The target is a bacterial anti-sigma factor antagonist.

Target sequence: MNITSTLCNELAVVALEGDVDLRCSPALRKELLERTFERRDIVVDLSGVGYIDSSGIAGLVEAYQGARDNGTRFLLAAPSEPVLRVLRLARLDRVFTIVDSVEPLAAASPGEPLS

Starting nanobody, numbered sequentially along the chain: QVQLQESGGGLVQAGGSLRLSCAASGRTISNYAMGWYRQAPGKEREFVATIRRGGSTDYADSVKGRFTISRDNAKNTVYLQMNSLKPEDTAVYYCAAGWYYLNTGGNRRPENYDYWGQGTQVTVSS

This is the structural model for those sequences.
């Protein structure tokens, strides 16, 4: 799994490529926690994710809770149909803000790498 | 910035039809969810219709079967075809643009739209 973070209009875009499972979830958790420590609004771009397990979901929930504690936004973008189904079955579509794509943000302003 | 300008409102008799247009400038609307809201005097702004990037639509129960939302991305314009108009449809109609929400009902909530037009008056006489 590859993680790429960029900054676009003050919003941290965390793009994931590959499956999110127990082997990769610590890296995802660390990246998301760093963005919450910076008090950034966060969009997790799921367009490159074909599979996510309970460890990956737990990392997303932790980041959501950190954003809620900060009063910042936390969004999931562009989930594949299998990933969206998992989120809906877990009823996390009632917890997360889920959008179709990052395209409105990308059309508004080019991203800037965070590191 | 997206700037939105509604047009096509006016006075019409009950049972008549109007077509509202919402011209967008500044950016293309192809990447946005587009919606129509209305506000009658003394009432809260209420959801009318929304259309997603893929063309799927959602309507308030009060307008289903009578109103049709559509978009023309080449003209950067959104339309609301209003048929079988009733006096209860009298309101200022607003065009809005925002994110495409996958959450149930997410595109119905006015706080989920970032850009709004100035509104166009529709008056339906009995």
């Amino acid at each position: 799994m590859n993680i790429t973070s960029t900054l676009c209009n003050e919003l941290a875009v965390v793009a994931l490529e590959g499956d999110v499972d127990l082997r990769c979830s610590p890296a995802l958790r660390k990246e998301l926690l760093e963005r919450t420590f910076e008090r950034r609004d966060i969009v997790v771009d799921l367009s490159g994710v074909g599979y996510i397990d309970s460890s990956g979901i737990a990392g997303l929930v932790e980041a959501y809770q950190g954003a809620r504690d900060n009063g910042t936004r936390f969004l999931l973008a562009a989930p594949s149909e299998p990933v969206l189904r998992v989120l809906r079955l877990a009823r996390l579509d009632r917890v997360f803000t889920i959008v179709d794509s990052v395209e409105p943000l990308a059309a508004a302003s080019p991203g800037e790498p965070l590191s | 910035q997206v700037q939105l300008q509604e047009s096509g409102g006016g006075l019409v008799q009950a049972g008549g039809s109007l077509r509202l247009s919402c011209a967008a400038s500044g950016r293309t609307i192809s990447n946005y969810a587009m919606g129509w809201y209305r506000q009658a005097p003394g009432k809260e702004r209420e959801f009318v219709a929304t259309i997603r990037r893929g063309g799927s639509t959602d309507y308030a129960d009060s307008v289903k079967g009578r109103f049709t939302i559509s978009r023309d991305n080449a003209k950067n314009t959104v339309y609301l075809q209003m048929n079988s108009l009733k006096p209860e449809d009298t309101a200022v109609y607003y065009c809005a643009a925002g994110w495409y929400y996958l959450n149930t009902g997410g595109n119905r909530r006015p706080e989920n739209y970032d850009y709004w037009g100035q509104g166009t008056q529709v008056t339906v006489s009995s």

All structures and effects on binding described here come from calculation rather than experiment.

## Variant 1: W99P

What happens when proline replaces the tryptophan at position 99 of the binder's CDR3?

Prediction: W99P is predicted to be beneficial. The tryptophan lies against target V99, P104 and L105, and proline reaches the same three residues, although binder R27 loses its packing against target A108. This nonpolar patch apparently needs no large ring, and proline may help by stiffening the loop. W99P enters the working design.

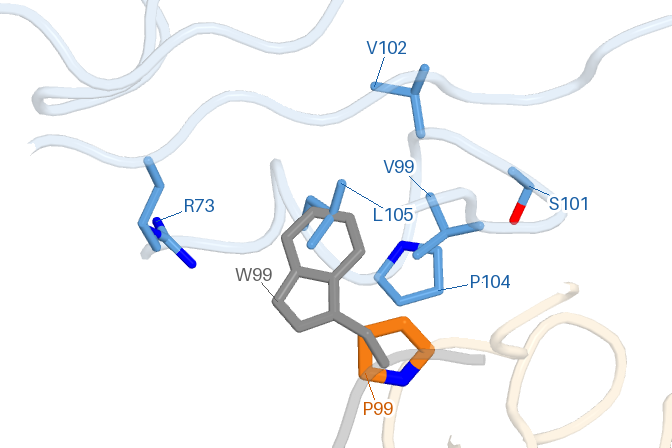
W99P near target V99, P104 and L105, with the old side chain gray, the new one orange and target residues blue. Each close-up shows one of several predicted models, with close polar atoms joined by dashes; the text counts only contacts that most of the models share.

## Variant 2: Y100S

How does exchanging the next CDR3 residue, a tyrosine, for serine affect the design?

Prediction: Y100S is favored by the calculation. Both residues make a backbone-to-backbone hydrogen bond with target D100, but serine trades the ring's packing for another hydrogen bond to that aspartate. Binder R53 meanwhile goes from a salt bridge with target D100 to simple packing. A small polar side chain may suit this acidic spot better, and the replacement is kept.

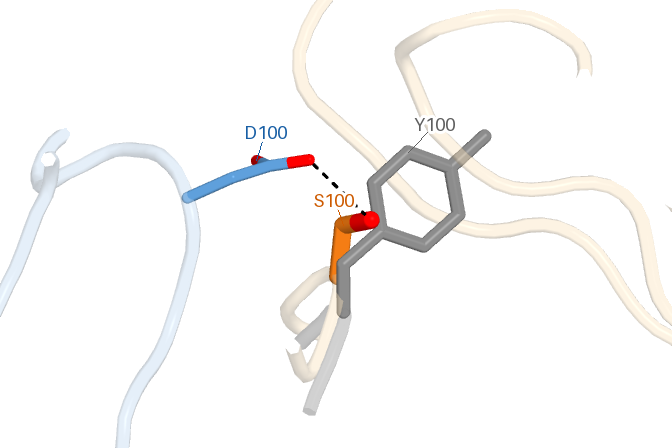
Y100S beside target D100.

## Variant 3: G106L

What follows from giving CDR3 glycine 106 a leucine side chain?

Prediction: G106L is predicted to be severely damaging. The glycine has no consistent contact with the target, yet the variant cannot be placed reliably, so contacts do not explain the result. The loop, as it stands, may rely on glycine's backbone freedom. The working design is unchanged.

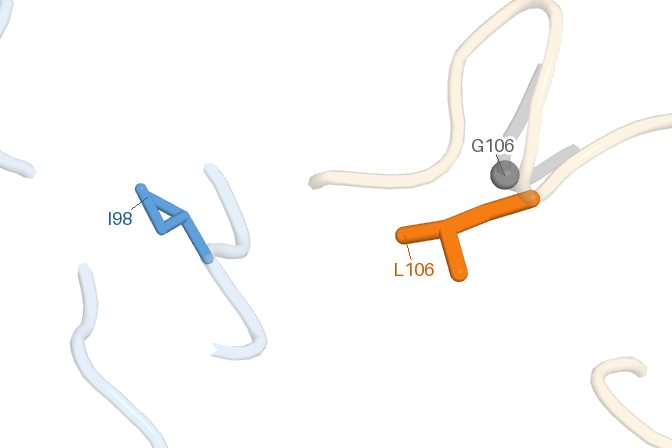
G106L near target I98, with the variant superimposed on the earlier design's pose.

## Variant 4: L102Y/Y115F

What is the effect of tyrosine at 102 together with phenylalanine at 115, both in CDR3?

Prediction: Predicted binding is weaker with L102Y/Y115F. Binder L102 nestles among target P79, L84, I98, V99 and D100. Tyrosine keeps the backbone bond to target I98 and adds a hydrogen bond to target R88, but packs only against L84 and I98. Binder position 115 merely grazes target A107 and A108 either way. A poorer fit at 102 is the likelier cause, though the pair does not isolate it. Neither is kept.

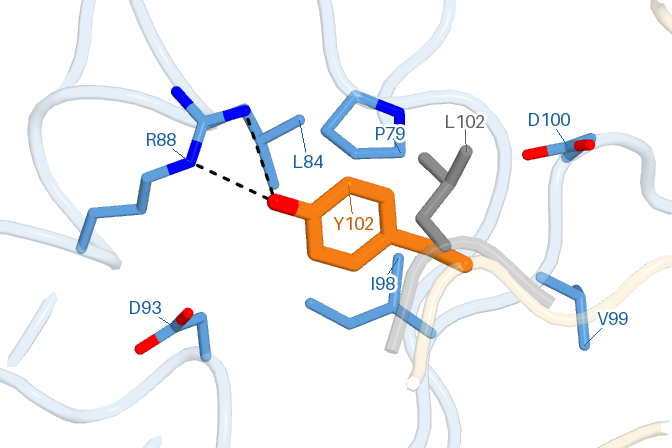
L102Y among target P79, L84, R88, I98 and V99.

## Variant 5: R52T/G54R

Suppose CDR2 gives up its arginine at 52 for threonine and gains one at 54. How does it fare?

Prediction: R52T/G54R is predicted to be advantageous. Position 52 has no lasting target contact before or after. Where glycine only brushed target D100, R54 packs against it and forms a salt bridge. Binder R53 regains its own bridge to that aspartate, while binder S100 loses its side-chain hydrogen bond. Two positive charges around the carboxylate plausibly account for the gain, although T52 may contribute. Both replacements carry forward.

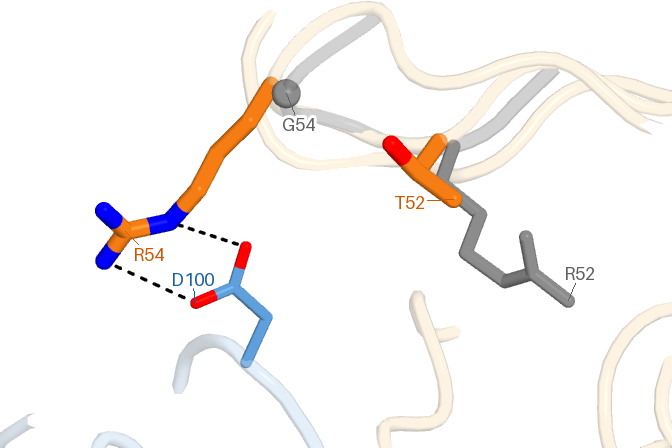
R52T/G54R with target D100.

## Variant 6: N31S/S100Y

What if CDR1 takes serine at 31 while CDR3 position 100 returns to tyrosine?

Prediction: N31S/S100Y is disfavored by the calculation. Serine preserves the contacts with target E103 and P104, but the backbone hydrogen bond to target S101 disappears. Tyrosine again rests on target D100, and binder R54 loses both its packing and its salt bridge there. The ring may crowd out the arginine, though either replacement could be costly. Both are dropped.

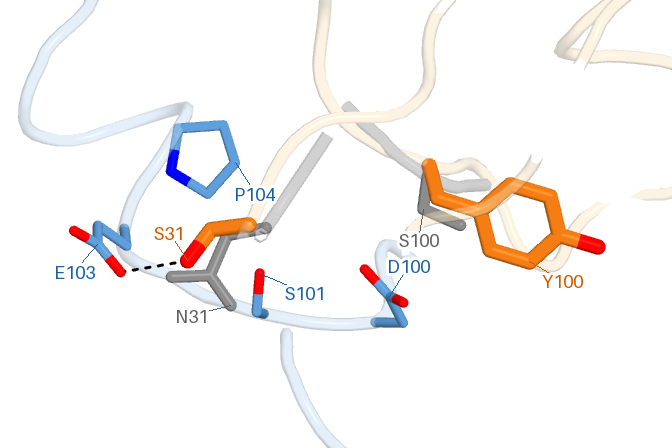
N31S/S100Y near target D100, S101, E103 and P104.

## Variant 7: R54K/N103S

How does the design respond to lysine at CDR2 position 54 and serine at CDR3 position 103?

Prediction: R54K/N103S is predicted to be strongly deleterious. No trustworthy complex emerges, so the new contacts are unknown. In the working design, R54 pairs with target D100, and N103 hydrogen-bonds to the backbone of target D93, F96 and I98. Lysine lacks arginine's broad guanidinium group, and serine is probably too short to substitute for the amide, but their effects cannot be separated. Neither is adopted.

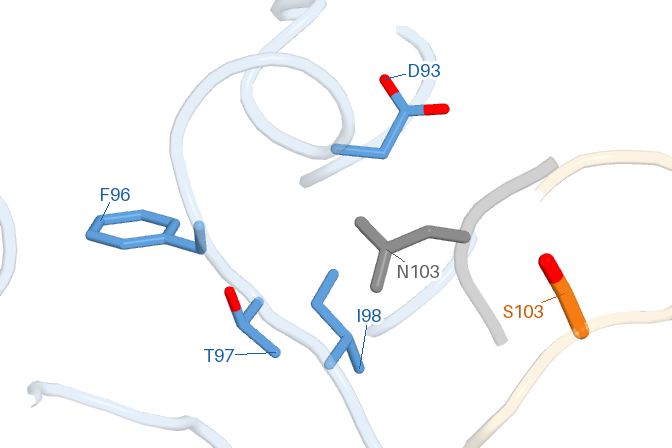
N103S near target D93, F96, T97 and I98, with the variant overlaid on the earlier design's pose.

## Variant 8: N31D

What does changing the amide at CDR1 position 31 to a carboxylate do?

Prediction: Predicted binding is much weaker with N31D. The asparagine hydrogen-bonds to target E103 and, through its backbone, to target S101, and lies against target E103 and P104. Aspartate holds none of these contacts, the binder shifts, and its R54 stops packing against target D100. Repulsion from target E103 is a reasonable explanation. N31 stays.

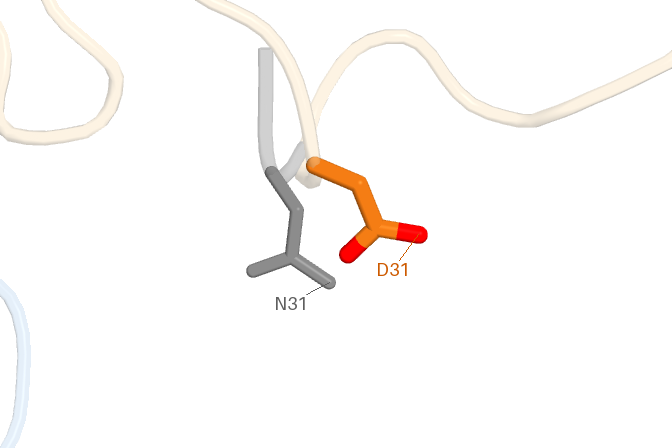
N31D, with the old binder overlaid on the new pose and no target residue close enough to draw.

## Variant 9: T104P/G106L

What results when proline at 104 accompanies leucine at 106 in CDR3?

Prediction: T104P/G106L is predicted to be beneficial. Binder position 104 makes no steady contact in either form, and L106 only skims target T97. Binder N31 shifts its packing from target E103 to S101, and binder P99 loses target V99. These changes hardly explain the gain. Since G106L alone was predicted to be very damaging in an earlier background, proline may reshape the loop to accommodate leucine. The pair joins the working design.

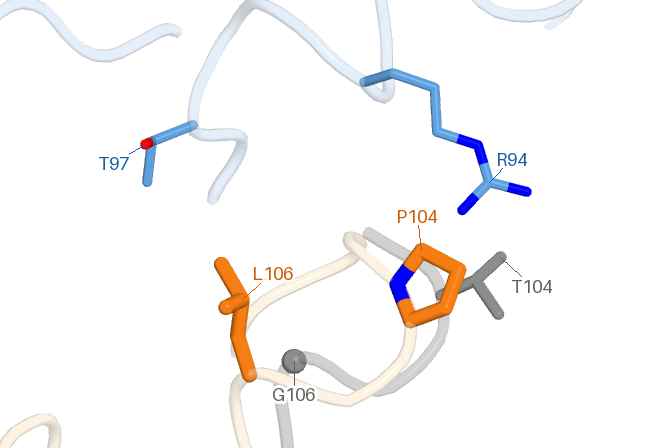
T104P/G106L near target R94 and T97.

## Variant 10: N103D

How does aspartate compare with asparagine at CDR3 position 103?

Prediction: N103D is predicted to be deleterious. The hydrogen bonds to the backbone of target D93, F96 and I98 vanish, along with packing against target T97. Binder R54 and L102 also lose some packing. Asparagine can donate hydrogen bonds to backbone carbonyls and charged aspartate cannot, which probably matters more than their similar shape. The working design retains N103.

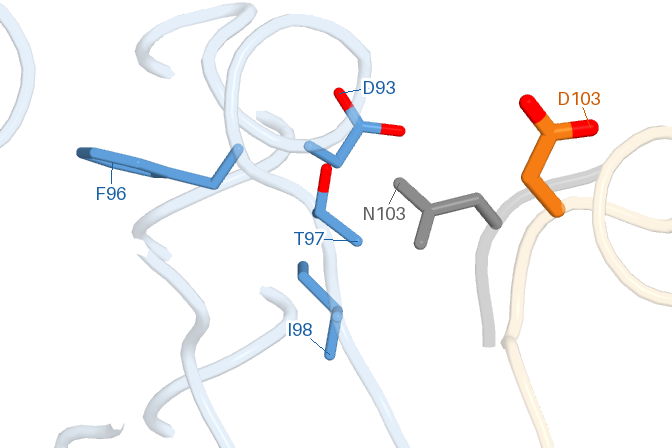
N103D beside target D93, F96, T97 and I98.

## Variant 11: S100G/Y101F

What comes of placing glycine at 100 and phenylalanine at 101 in CDR3?

Prediction: The calculation disfavors S100G/Y101F. Glycine maintains the backbone bond with target D100, and phenylalanine covers target T97 and V99 as tyrosine did. Binder L102 loses target V99, while binder N31 and R53 gain contacts, so the interface offers no clear cause. Glycine may loosen the loop, or the tyrosine hydroxyl may matter indirectly. The pair is set aside.

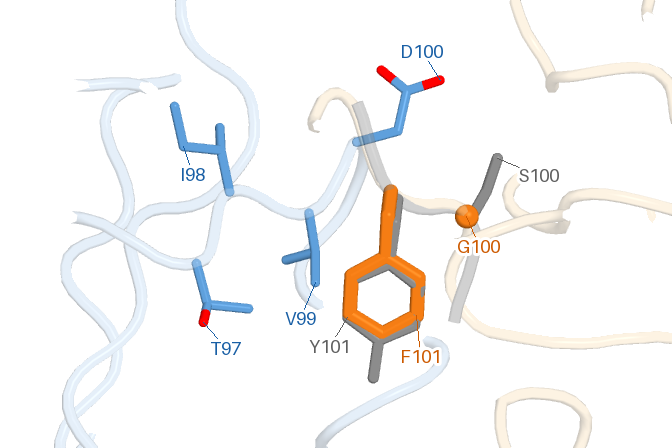
S100G/Y101F along target T97, I98, V99 and D100.

## Variant 12: S100N/Y115L

What happens with asparagine at 100 and leucine at 115 in CDR3?

Prediction: S100N/Y115L is predicted to be highly damaging. Asparagine adds packing and a hydrogen bond to target D100, but binder R54 loses its salt bridge and packing there. L115 gives up the tyrosine's faint contact with target A107 and A108. As in variant 6, a larger residue at 100 may displace the arginine, though losing the ring at 115 could also unsettle CDR3. Neither carries forward.

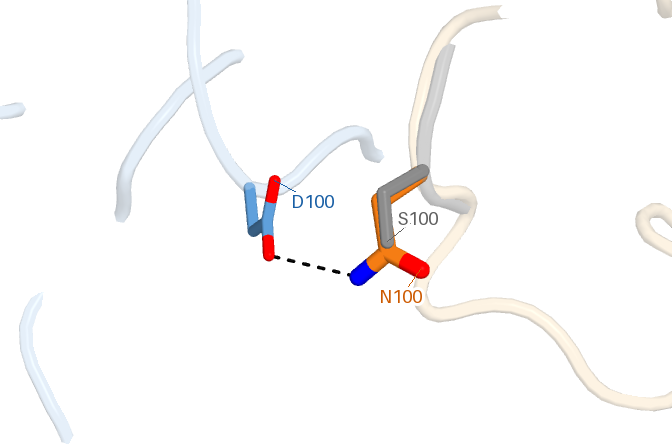
S100N next to target D100.

## Variant 13: N103V

How does the binder fare with nonpolar valine at CDR3 position 103?

Prediction: N103V is heavily disfavored by the calculation. The variant has no dependable placement on the target. Valine's side chain cannot make the asparagine's hydrogen bonds to the backbone of target D93, F96 and I98. Together with N103D, this single replacement suggests that the amide itself is needed, and N103 remains.

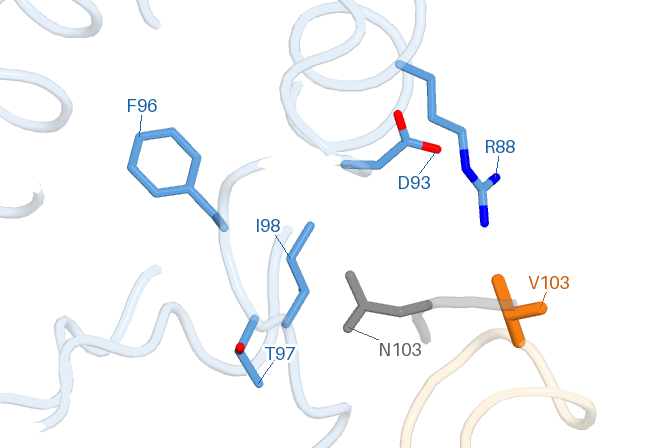
N103V near target R88, D93, F96, T97 and I98, with the variant superimposed on the earlier design's pose.

## Variant 14: S100D/D114W

What if CDR3 gains an aspartate at 100 and exchanges the one at 114 for tryptophan?

Prediction: With S100D/D114W, predicted binding is far weaker. The new aspartate keeps the backbone bond but brings its negative charge close to target D100. Binder D114 only grazed target A108, P110 and E112, whereas tryptophan leans on target P104 and L105. The binder shifts, and its P99 loses target L105. Charge repulsion and competition for the nonpolar patch could both contribute. Both replacements are discarded.

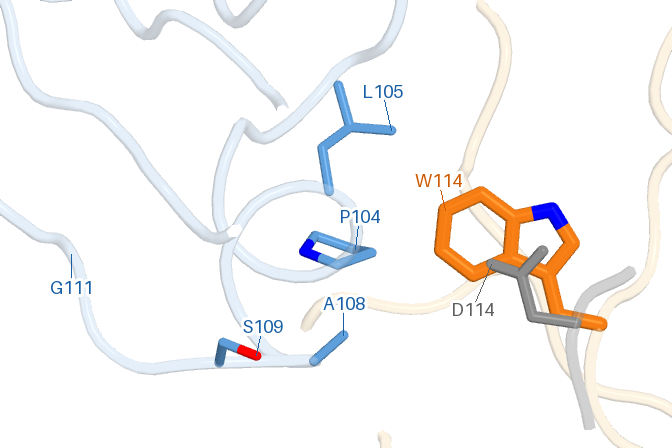
D114W near target P104, L105 and A108.

## Variant 15: N31L

What does leucine do in place of asparagine at CDR1 position 31?

Prediction: N31L is predicted to be neutral. Leucine forfeits the hydrogen bond to target E103 and the contact with target S101, but packs against target E103 and P104. Packing may offset the lost bond, which suggests that the trouble with N31D was its charge. The working design keeps N31.

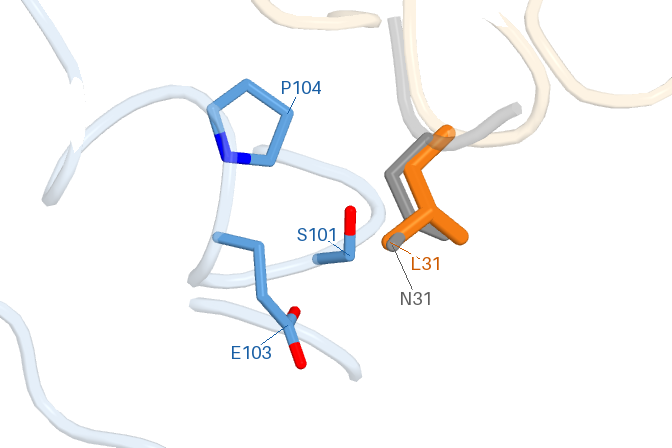
N31L beside target S101, E103 and P104.

## Variant 16: D114Y

What is the effect of tyrosine at CDR3 position 114?

Prediction: D114Y is predicted to be tolerated, with no clear gain or loss. Glancing contacts with target A108, P110 and E112 give way to packing against A108. This position seems peripheral enough for the exchange to matter little, and D114 is retained.

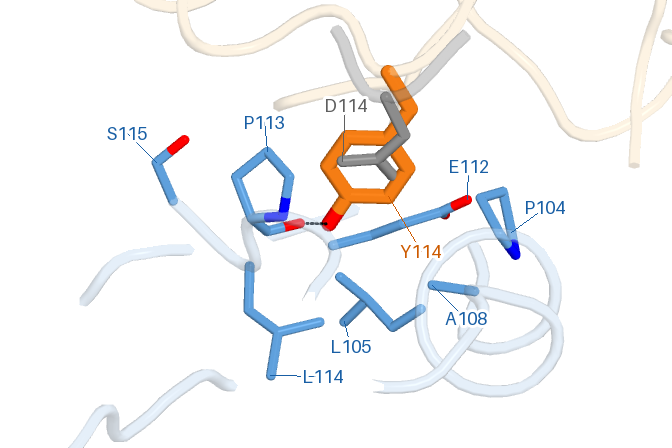
D114Y near target P104, L105, A108 and E112.

## What the predictions favor

The best design overall is variant 9, which carries R52T/G54R/W99P/Y100S/T104P/G106L. Its predicted binding is far stronger than that of the starting nanobody, and its interface is modelled with confidence.

Final sequence: QVQLQESGGGLVQAGGSLRLSCAASGRTISNYAMGWYRQAPGKEREFVATITRRGSTDYADSVKGRFTISRDNAKNTVYLQMNSLKPEDTAVYYCAAGPSYLNPGLNRRPENYDYWGQGTQVTVSS

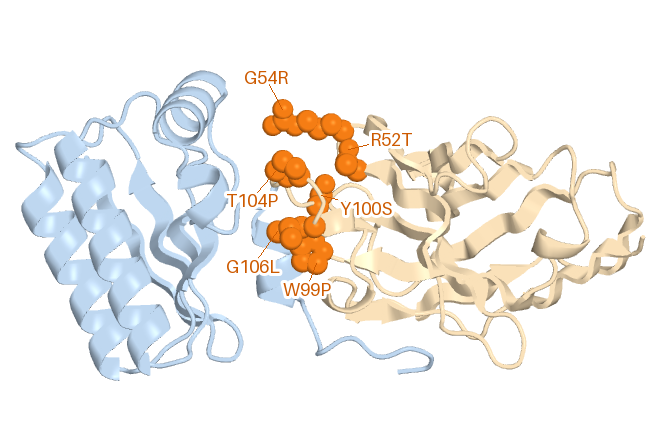
The final complex, with the target pale blue, the binder pale orange and side chains that differ from the start as orange spheres.

The predictions favor a CDR3 that pairs its backbone with target I98 and D100. Binder position 103 calls for asparagine, which bonds to the backbone of target D93, F96 and I98. Leucine at 102 fits against target P79 and I98 through D100, tyrosine at 101 covers target T97 and V99, and compact proline at 99 meets target P104 and L105. Around target D100, the preferred arrangement is binder arginines at 53 and 54 with a small serine at 100. Binder P104 and L106 are favored as a pair despite little direct contact.

In CDR1, Y32 rests on target P104, and position 31 accepts asparagine or leucine. The calculations argue against aspartate at binder position 31, any tested substitute for N103, and G106L on its own. Less certainly, because these changes came in pairs, they also disfavor tyrosine at binder position 102 and glycine, larger residues or negative charge at binder position 100.